The binder, a nanobody, covers a surface of a GHKL domain-containing protein from Carnobacterium maltaromaticum where a helix runs through a short loop into a strand. This patch offers hydrophobic side chains, charged groups and exposed backbone.

Target sequence: MNYGSRKKIDVQIEVSENISKNIPIDPVILIRILGILLDNAIEELETLTYGKLLVGIFTINSDLVFIIQNNVREDIESVQLLKKQGYSTKGETRGIGLANVEELISLEPRLLLETTIKDKLFIQKIIIMKG

Starting nanobody: QVQLQESGGGLVQAGGSLRLSCAASGTFFKIKNAGWYRQAPGKEREFVATITSGGRTAYADSVKGRFTISRDNAKNTVYLQMNSLKPEDTAVYYCAVNPVYYTSGTLFGVYWGQGTQVTVSS

All structures are modeled, and the effects on binding are computed estimates that no experiment has checked. Residues are numbered sequentially along each chain, not by an antibody scheme. Each step mutates the baseline, the best design so far, within its binding loops, CDR1 to CDR3.

Problem: Binder Thr50, in CDR2, hydrogen bonds to the backbone of target Pro109 and rests against that residue and Met129. What does mutating threonine 50 to valine do?

Solution: Predicted affinity falls sharply, and the baseline stays. No reliable bound arrangement emerges. Valine has nearly the same shape but a methyl in place of the hydroxyl, which suggests that the hydrogen bond matters.

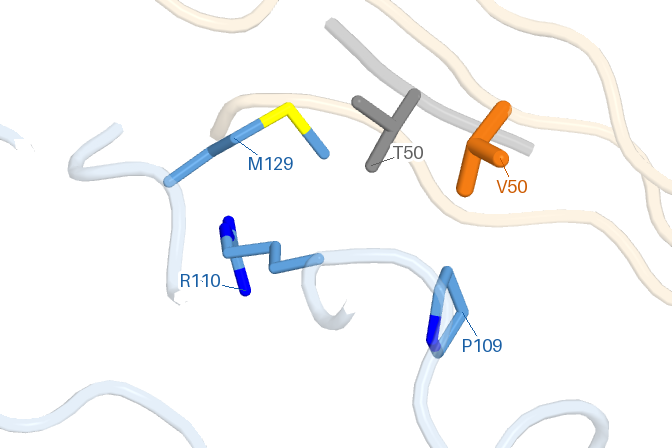
Threonine 50 to valine, with the old side chain gray, the new one orange, and target Pro109, Arg110 and Met129 blue. Only one of the repeated predictions is pictured each time, with dashes for its possible hydrogen bonds; the text counts only contacts that most of the models share.

Problem: In CDR3, Val110 touches target Leu112. How does valine 110 to isoleucine fare?

Solution: It outperforms the baseline in silico and replaces it. Ile110 reaches target Leu112, Leu113, Glu114 and Ile127, so the extra carbon probably fills space over these strands. Binder Tyr102 also gains contact with target Glu102, and binder Phe108 adds packing and a hydrogen bond with target Thr115.

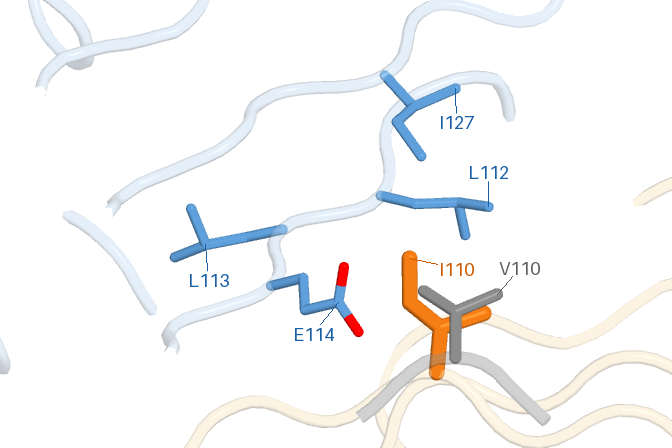
Valine 110 to isoleucine, beside target Leu112, Leu113, Glu114 and Ile127.

Problem: Thr52 of CDR2 lies against target Ser106 and Pro109. What follows from threonine 52 to proline?

Solution: The variant comes out far behind in the prediction and is dropped. Its placement is uncertain. Proline removes a hydroxyl and restricts the backbone, either of which could disturb the fit.

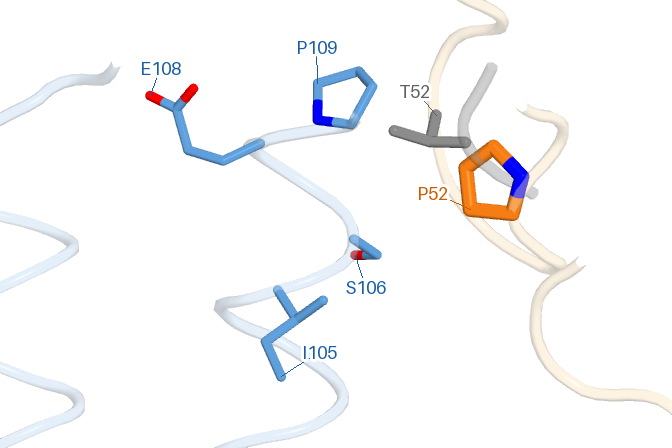
Threonine 52 to proline, near target Ser106 and Pro109.

Problem: Asn98 of CDR3 contacts target Leu112 and hydrogen bonds to the backbone of target Leu113. What about asparagine 98 to tyrosine?

Solution: The mutation is expected to reduce affinity greatly and is not kept. The model finds no dependable complex. A bulky ring probably cannot fit where the short amide meets the strand.

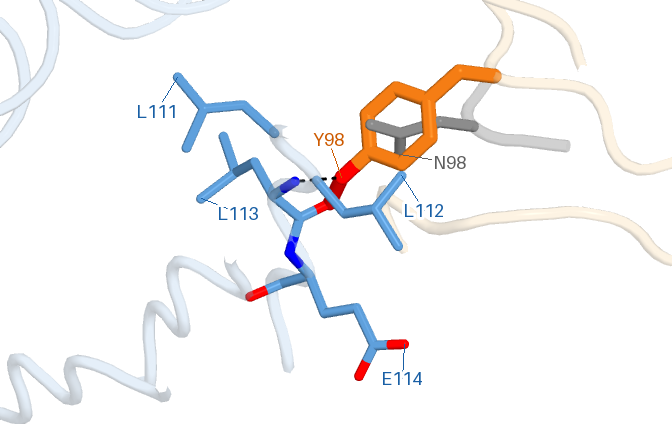
Asparagine 98 to tyrosine, with target Leu111 through Glu114.

Problem: Phe108 of CDR3 nestles among target Leu98, Glu102, Ile105, Leu113, Glu114 and Thr115, and its backbone hydrogen bonds to Thr115. How does phenylalanine 108 to asparagine compare?

Solution: It underperforms badly in silico, so Phe108 remains. The new contacts cannot be assigned, but a small polar amide seems unlikely to replace a ring that bridges helix and strand.

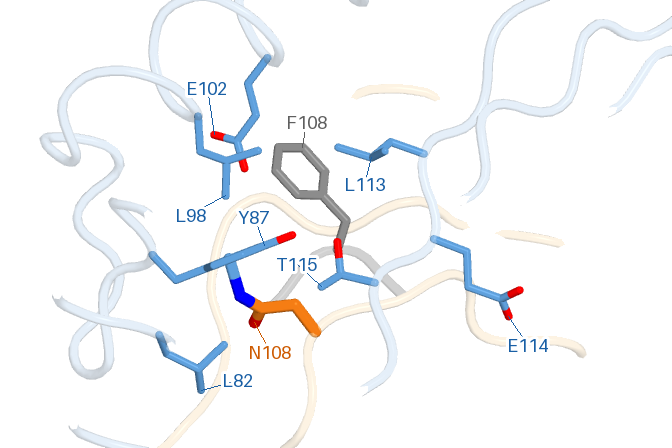
Phenylalanine 108 to asparagine, among target Leu98, Glu102, Leu113 and Thr115.

Problem: Binder Thr52 still sits against target Ser106 and Pro109. What happens with threonine 52 to isoleucine?

Solution: This is predicted to diminish binding severely, and the baseline holds. No convincing placement results. Isoleucine keeps threonine's branching but is larger and, like proline, has no hydroxyl, so the site may need a small polar residue.

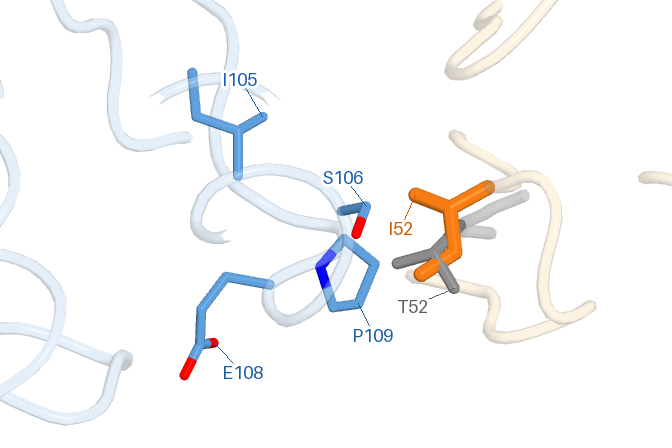
Threonine 52 to isoleucine, near target Ile105, Ser106, Glu108 and Pro109.

Problem: Leu107 of CDR3 leans on target Leu82 and Thr115. What is the effect of leucine 107 to arginine?

Solution: Predicted affinity falls steeply, and the mutation is discarded. The bound geometry is unresolved. A long, charged side chain may be costly to accommodate beside the target's leucine.

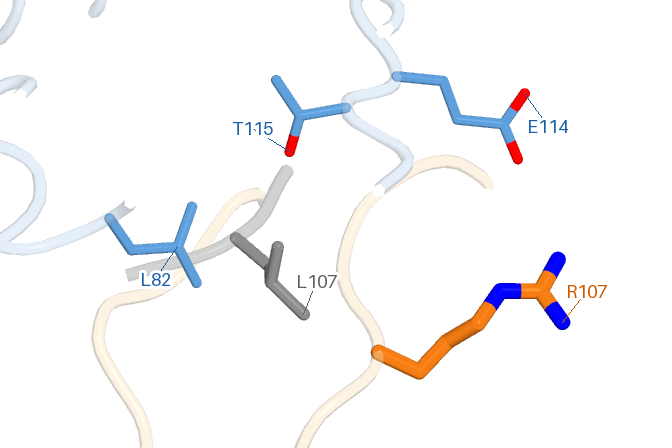
Leucine 107 to arginine, overlaid on the earlier pose with target Leu82, Glu114 and Thr115.

Problem: Asn33 of CDR1 hydrogen bonds to the target backbone at Ile105, Glu108 and Leu111, while binder Thr52 touches target Ser106 and Pro109. What comes of pairing asparagine 33 to tyrosine with threonine 52 to tyrosine?

Solution: The pair comes out far behind in the prediction, and neither is retained. The nanobody has no well-defined position. The rings may crowd the target's loop, though their effects cannot be separated.

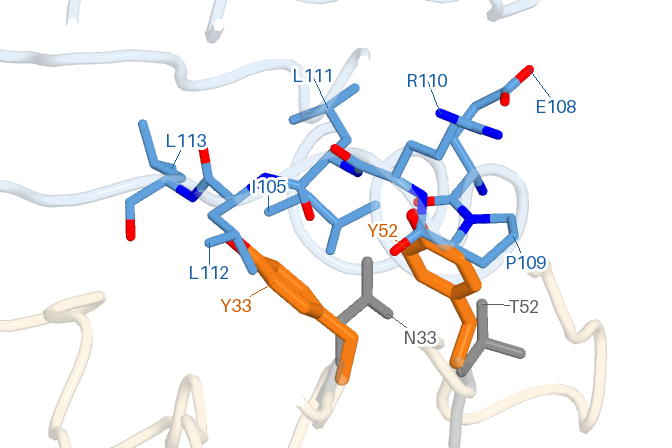
Asparagine 33 to tyrosine and threonine 52 to tyrosine, overlaid on the earlier pose with target Ile105, Glu108, Pro109 and Leu111.

Problem: With binder Asn33 making those same backbone hydrogen bonds, what does asparagine 33 to serine do alone?

Solution: It is expected to reduce affinity substantially, leaving the baseline unchanged. Again the complex is uncertain. Serine is polar, but probably lacks the reach and the amide needed to span those backbone groups.

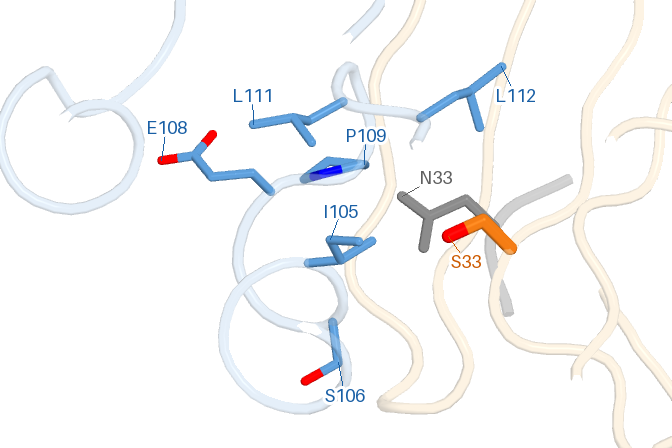
Asparagine 33 to serine, beside target Ile105, Glu108 and Leu111.

Problem: Phe29 of CDR1 has no consistent contact with the target. How does phenylalanine 29 to arginine fare?

Solution: Predicted affinity rises, and this becomes the baseline. Arg29 forms a salt bridge with target Glu102, a pairing of opposite charges that likely explains the gain. Binder Lys32 picks up a hydrogen bond to target Ser106. Meanwhile binder Tyr102 lets go of target Glu102, and binder Glu44 loses its hydrogen bond to target Ser62.

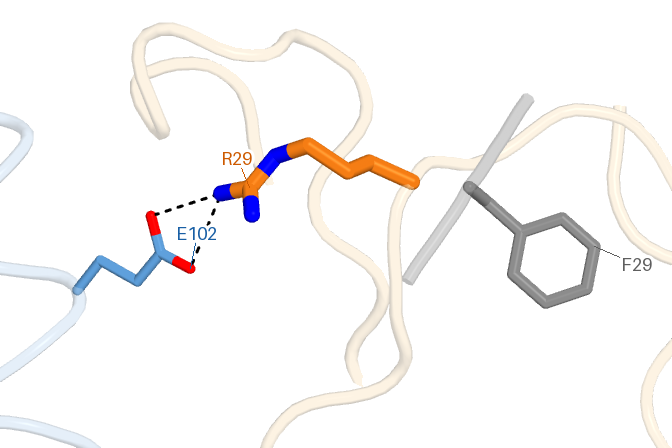
Phenylalanine 29 to arginine, with target Glu102.

Problem: Binder Arg56 touches target Leu107, binder Gly105 has no regular partner, and binder Phe108 bridges helix and strand. What results from arginine 56 to glycine, glycine 105 to aspartate and phenylalanine 108 to tyrosine?

Solution: The combination strongly underperforms in silico and is set aside. Gly56 only grazes target Pro109, and Asp105 pairs backbones with target Ile117. Tyr108 hydrogen bonds to target Glu102 and the Leu98 backbone but leaves Ile105, and binder Arg29 loses its salt bridge. The lost packing and charge pairing may outweigh the new hydrogen bonds, although no single mutation can be blamed.

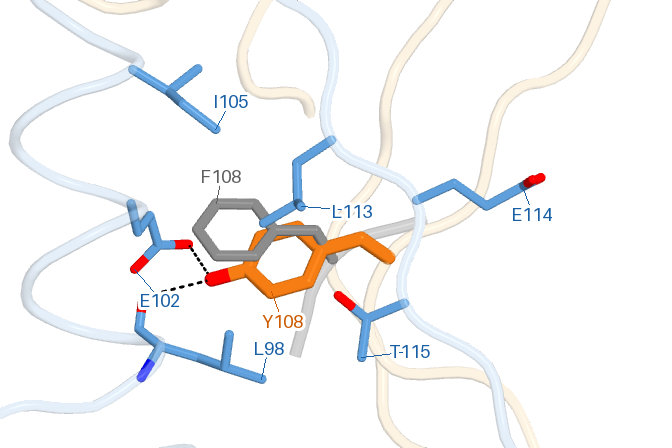
Phenylalanine 108 to tyrosine, among target Leu98, Glu102, Ile105 and Thr115.

Problem: Binder Ser53 brushes target Ser106, binder Tyr102 skims target Leu82, and binder Leu107 rests on target Leu82 and Thr115. How do serine 53 to asparagine, tyrosine 102 to serine and leucine 107 to phenylalanine perform together?

Solution: They are predicted to boost binding, and all enter the baseline. Asn53 hydrogen bonds to target Ser106, Ser102 has no lasting contact, and Phe107 keeps leucine's partners. The longer reach of asparagine is a plausible contributor, but this step does not isolate it.

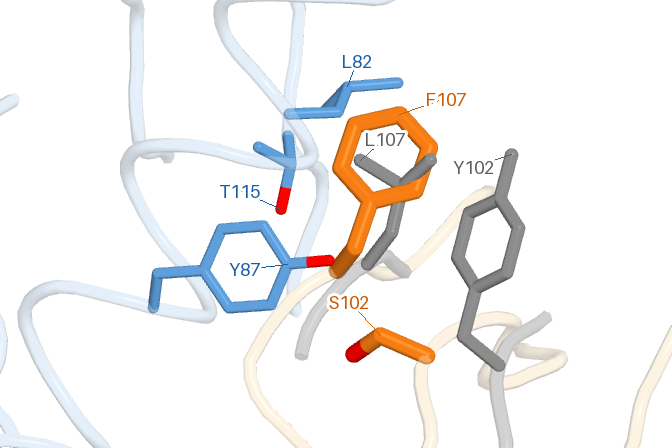
Leucine 107 to phenylalanine and tyrosine 102 to serine, near target Leu82, Tyr87 and Thr115.

Problem: In CDR3, Tyr101 lacks a stable target contact, and the Thr106 backbone hydrogen bonds to target Thr115. What about tyrosine 101 to leucine with threonine 106 to serine?

Solution: Predicted affinity is about level, so the baseline stands. Leu101 remains unengaged, and Ser106 has only glancing contact with target Tyr87, Leu98 and Thr115. Binder Phe107 gains contact with target Ile117, perhaps offsetting the lost hydrogen bond.

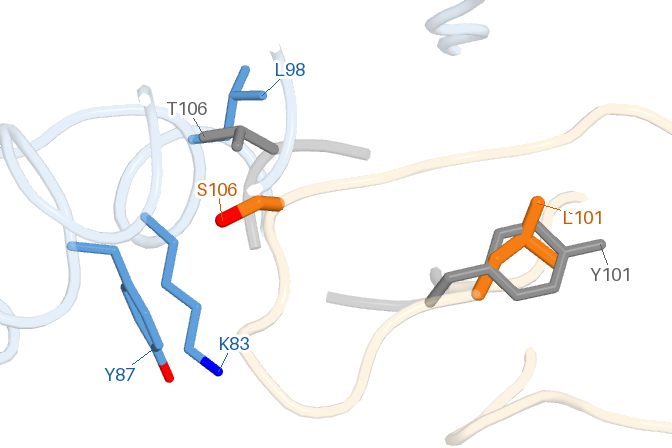
Threonine 106 to serine and tyrosine 101 to leucine, with the old binder overlaid on the new pose near target Lys83, Tyr87 and Leu98.

Problem: Ser104 of CDR3 has no persistent partner on the target. What does serine 104 to glycine change?

Solution: The variant roughly ties in silico and is not adopted. Gly104 lightly brushes target Tyr87 and Ser88, while binder Phe107 loses contact with target Leu82. The serine side chain apparently contributes little.

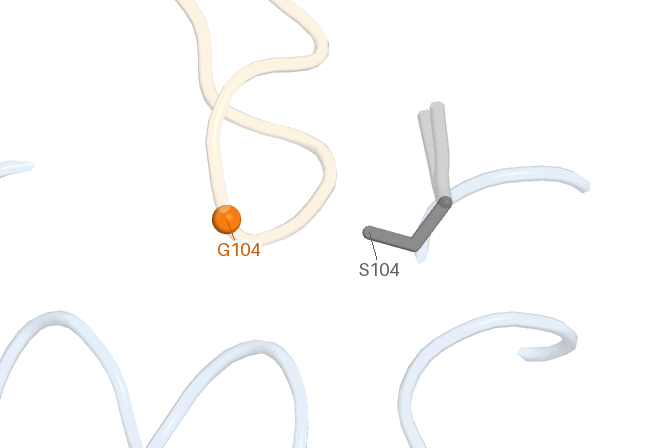
Serine 104 to glycine, with the old binder overlaid on the new pose.

Problem: In CDR3, Pro99 makes no sustained contact, while Phe107 lies against target Leu82 and Thr115. What follows from proline 99 to alanine plus phenylalanine 107 to histidine?

Solution: The pair comes out ahead in the prediction and is carried forward. Ala99 stays unengaged and His107 only grazes target Thr115, so their own contacts do not explain the result. Binder Thr106 and Phe108 gain contact with target Leu98, hinting that the loop settles differently.

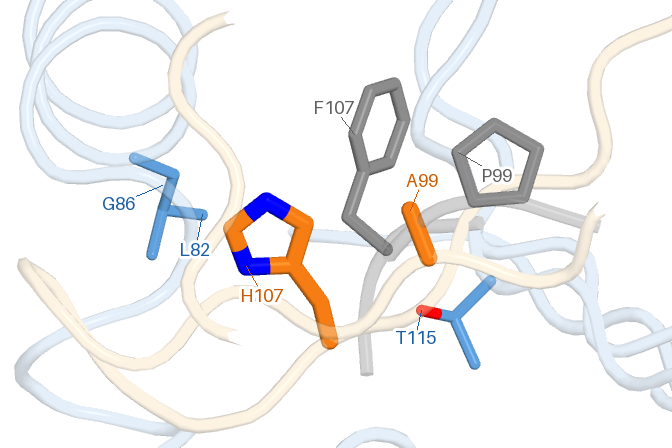
Phenylalanine 107 to histidine and proline 99 to alanine, near target Leu82, Gly86 and Thr115.

This design is the best overall and far outperforms the start in silico, with a confidently modeled interface. It carries the new residues Arg29, Asn53, Ala99, Ser102, His107 and Ile110.

Final nanobody: QVQLQESGGGLVQAGGSLRLSCAASGTFRKIKNAGWYRQAPGKEREFVATITNGGRTAYADSVKGRFTISRDNAKNTVYLQMNSLKPEDTAVYYCAVNAVYSTSGTHFGIYWGQGTQVTVSS

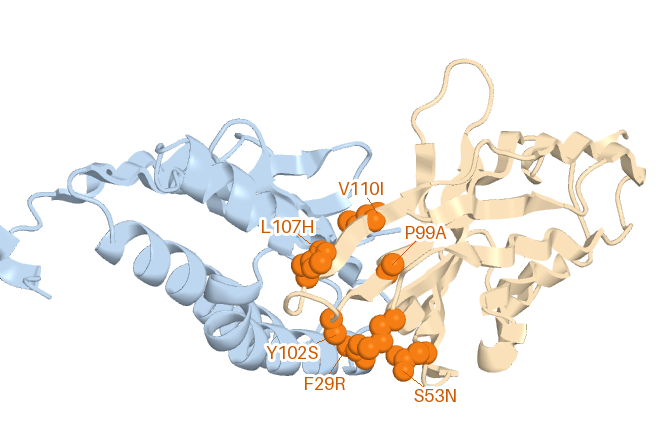
The final complex, with the target pale blue, the binder pale orange and side chains that differ from the start as orange spheres.

What, then, does this target want from a binder? The predictions favor compact polar side chains that hydrogen bond to its exposed backbone, namely binder Asn33, Thr50 and Asn98, with Thr52 alongside. They favor hydrophobic packing from binder Phe108, between helix and strand, and from Ile110 over the strands. Along the helix, the preferred design offers Arg29 and Lys32 to target Glu102, and Asn53 to target Ser106. Framework Tyr37 and Phe47 cover target Met129, though no step tests them.

The predictions argue against removing the hydroxyl at binder position 50, shortening Asn33, enlarging Asn98, placing proline or isoleucine at 52, making 108 small and polar, or putting arginine at 107. Binder positions 99, 101, 102 and 104, which have little contact with the target, appear to leave more room for variation.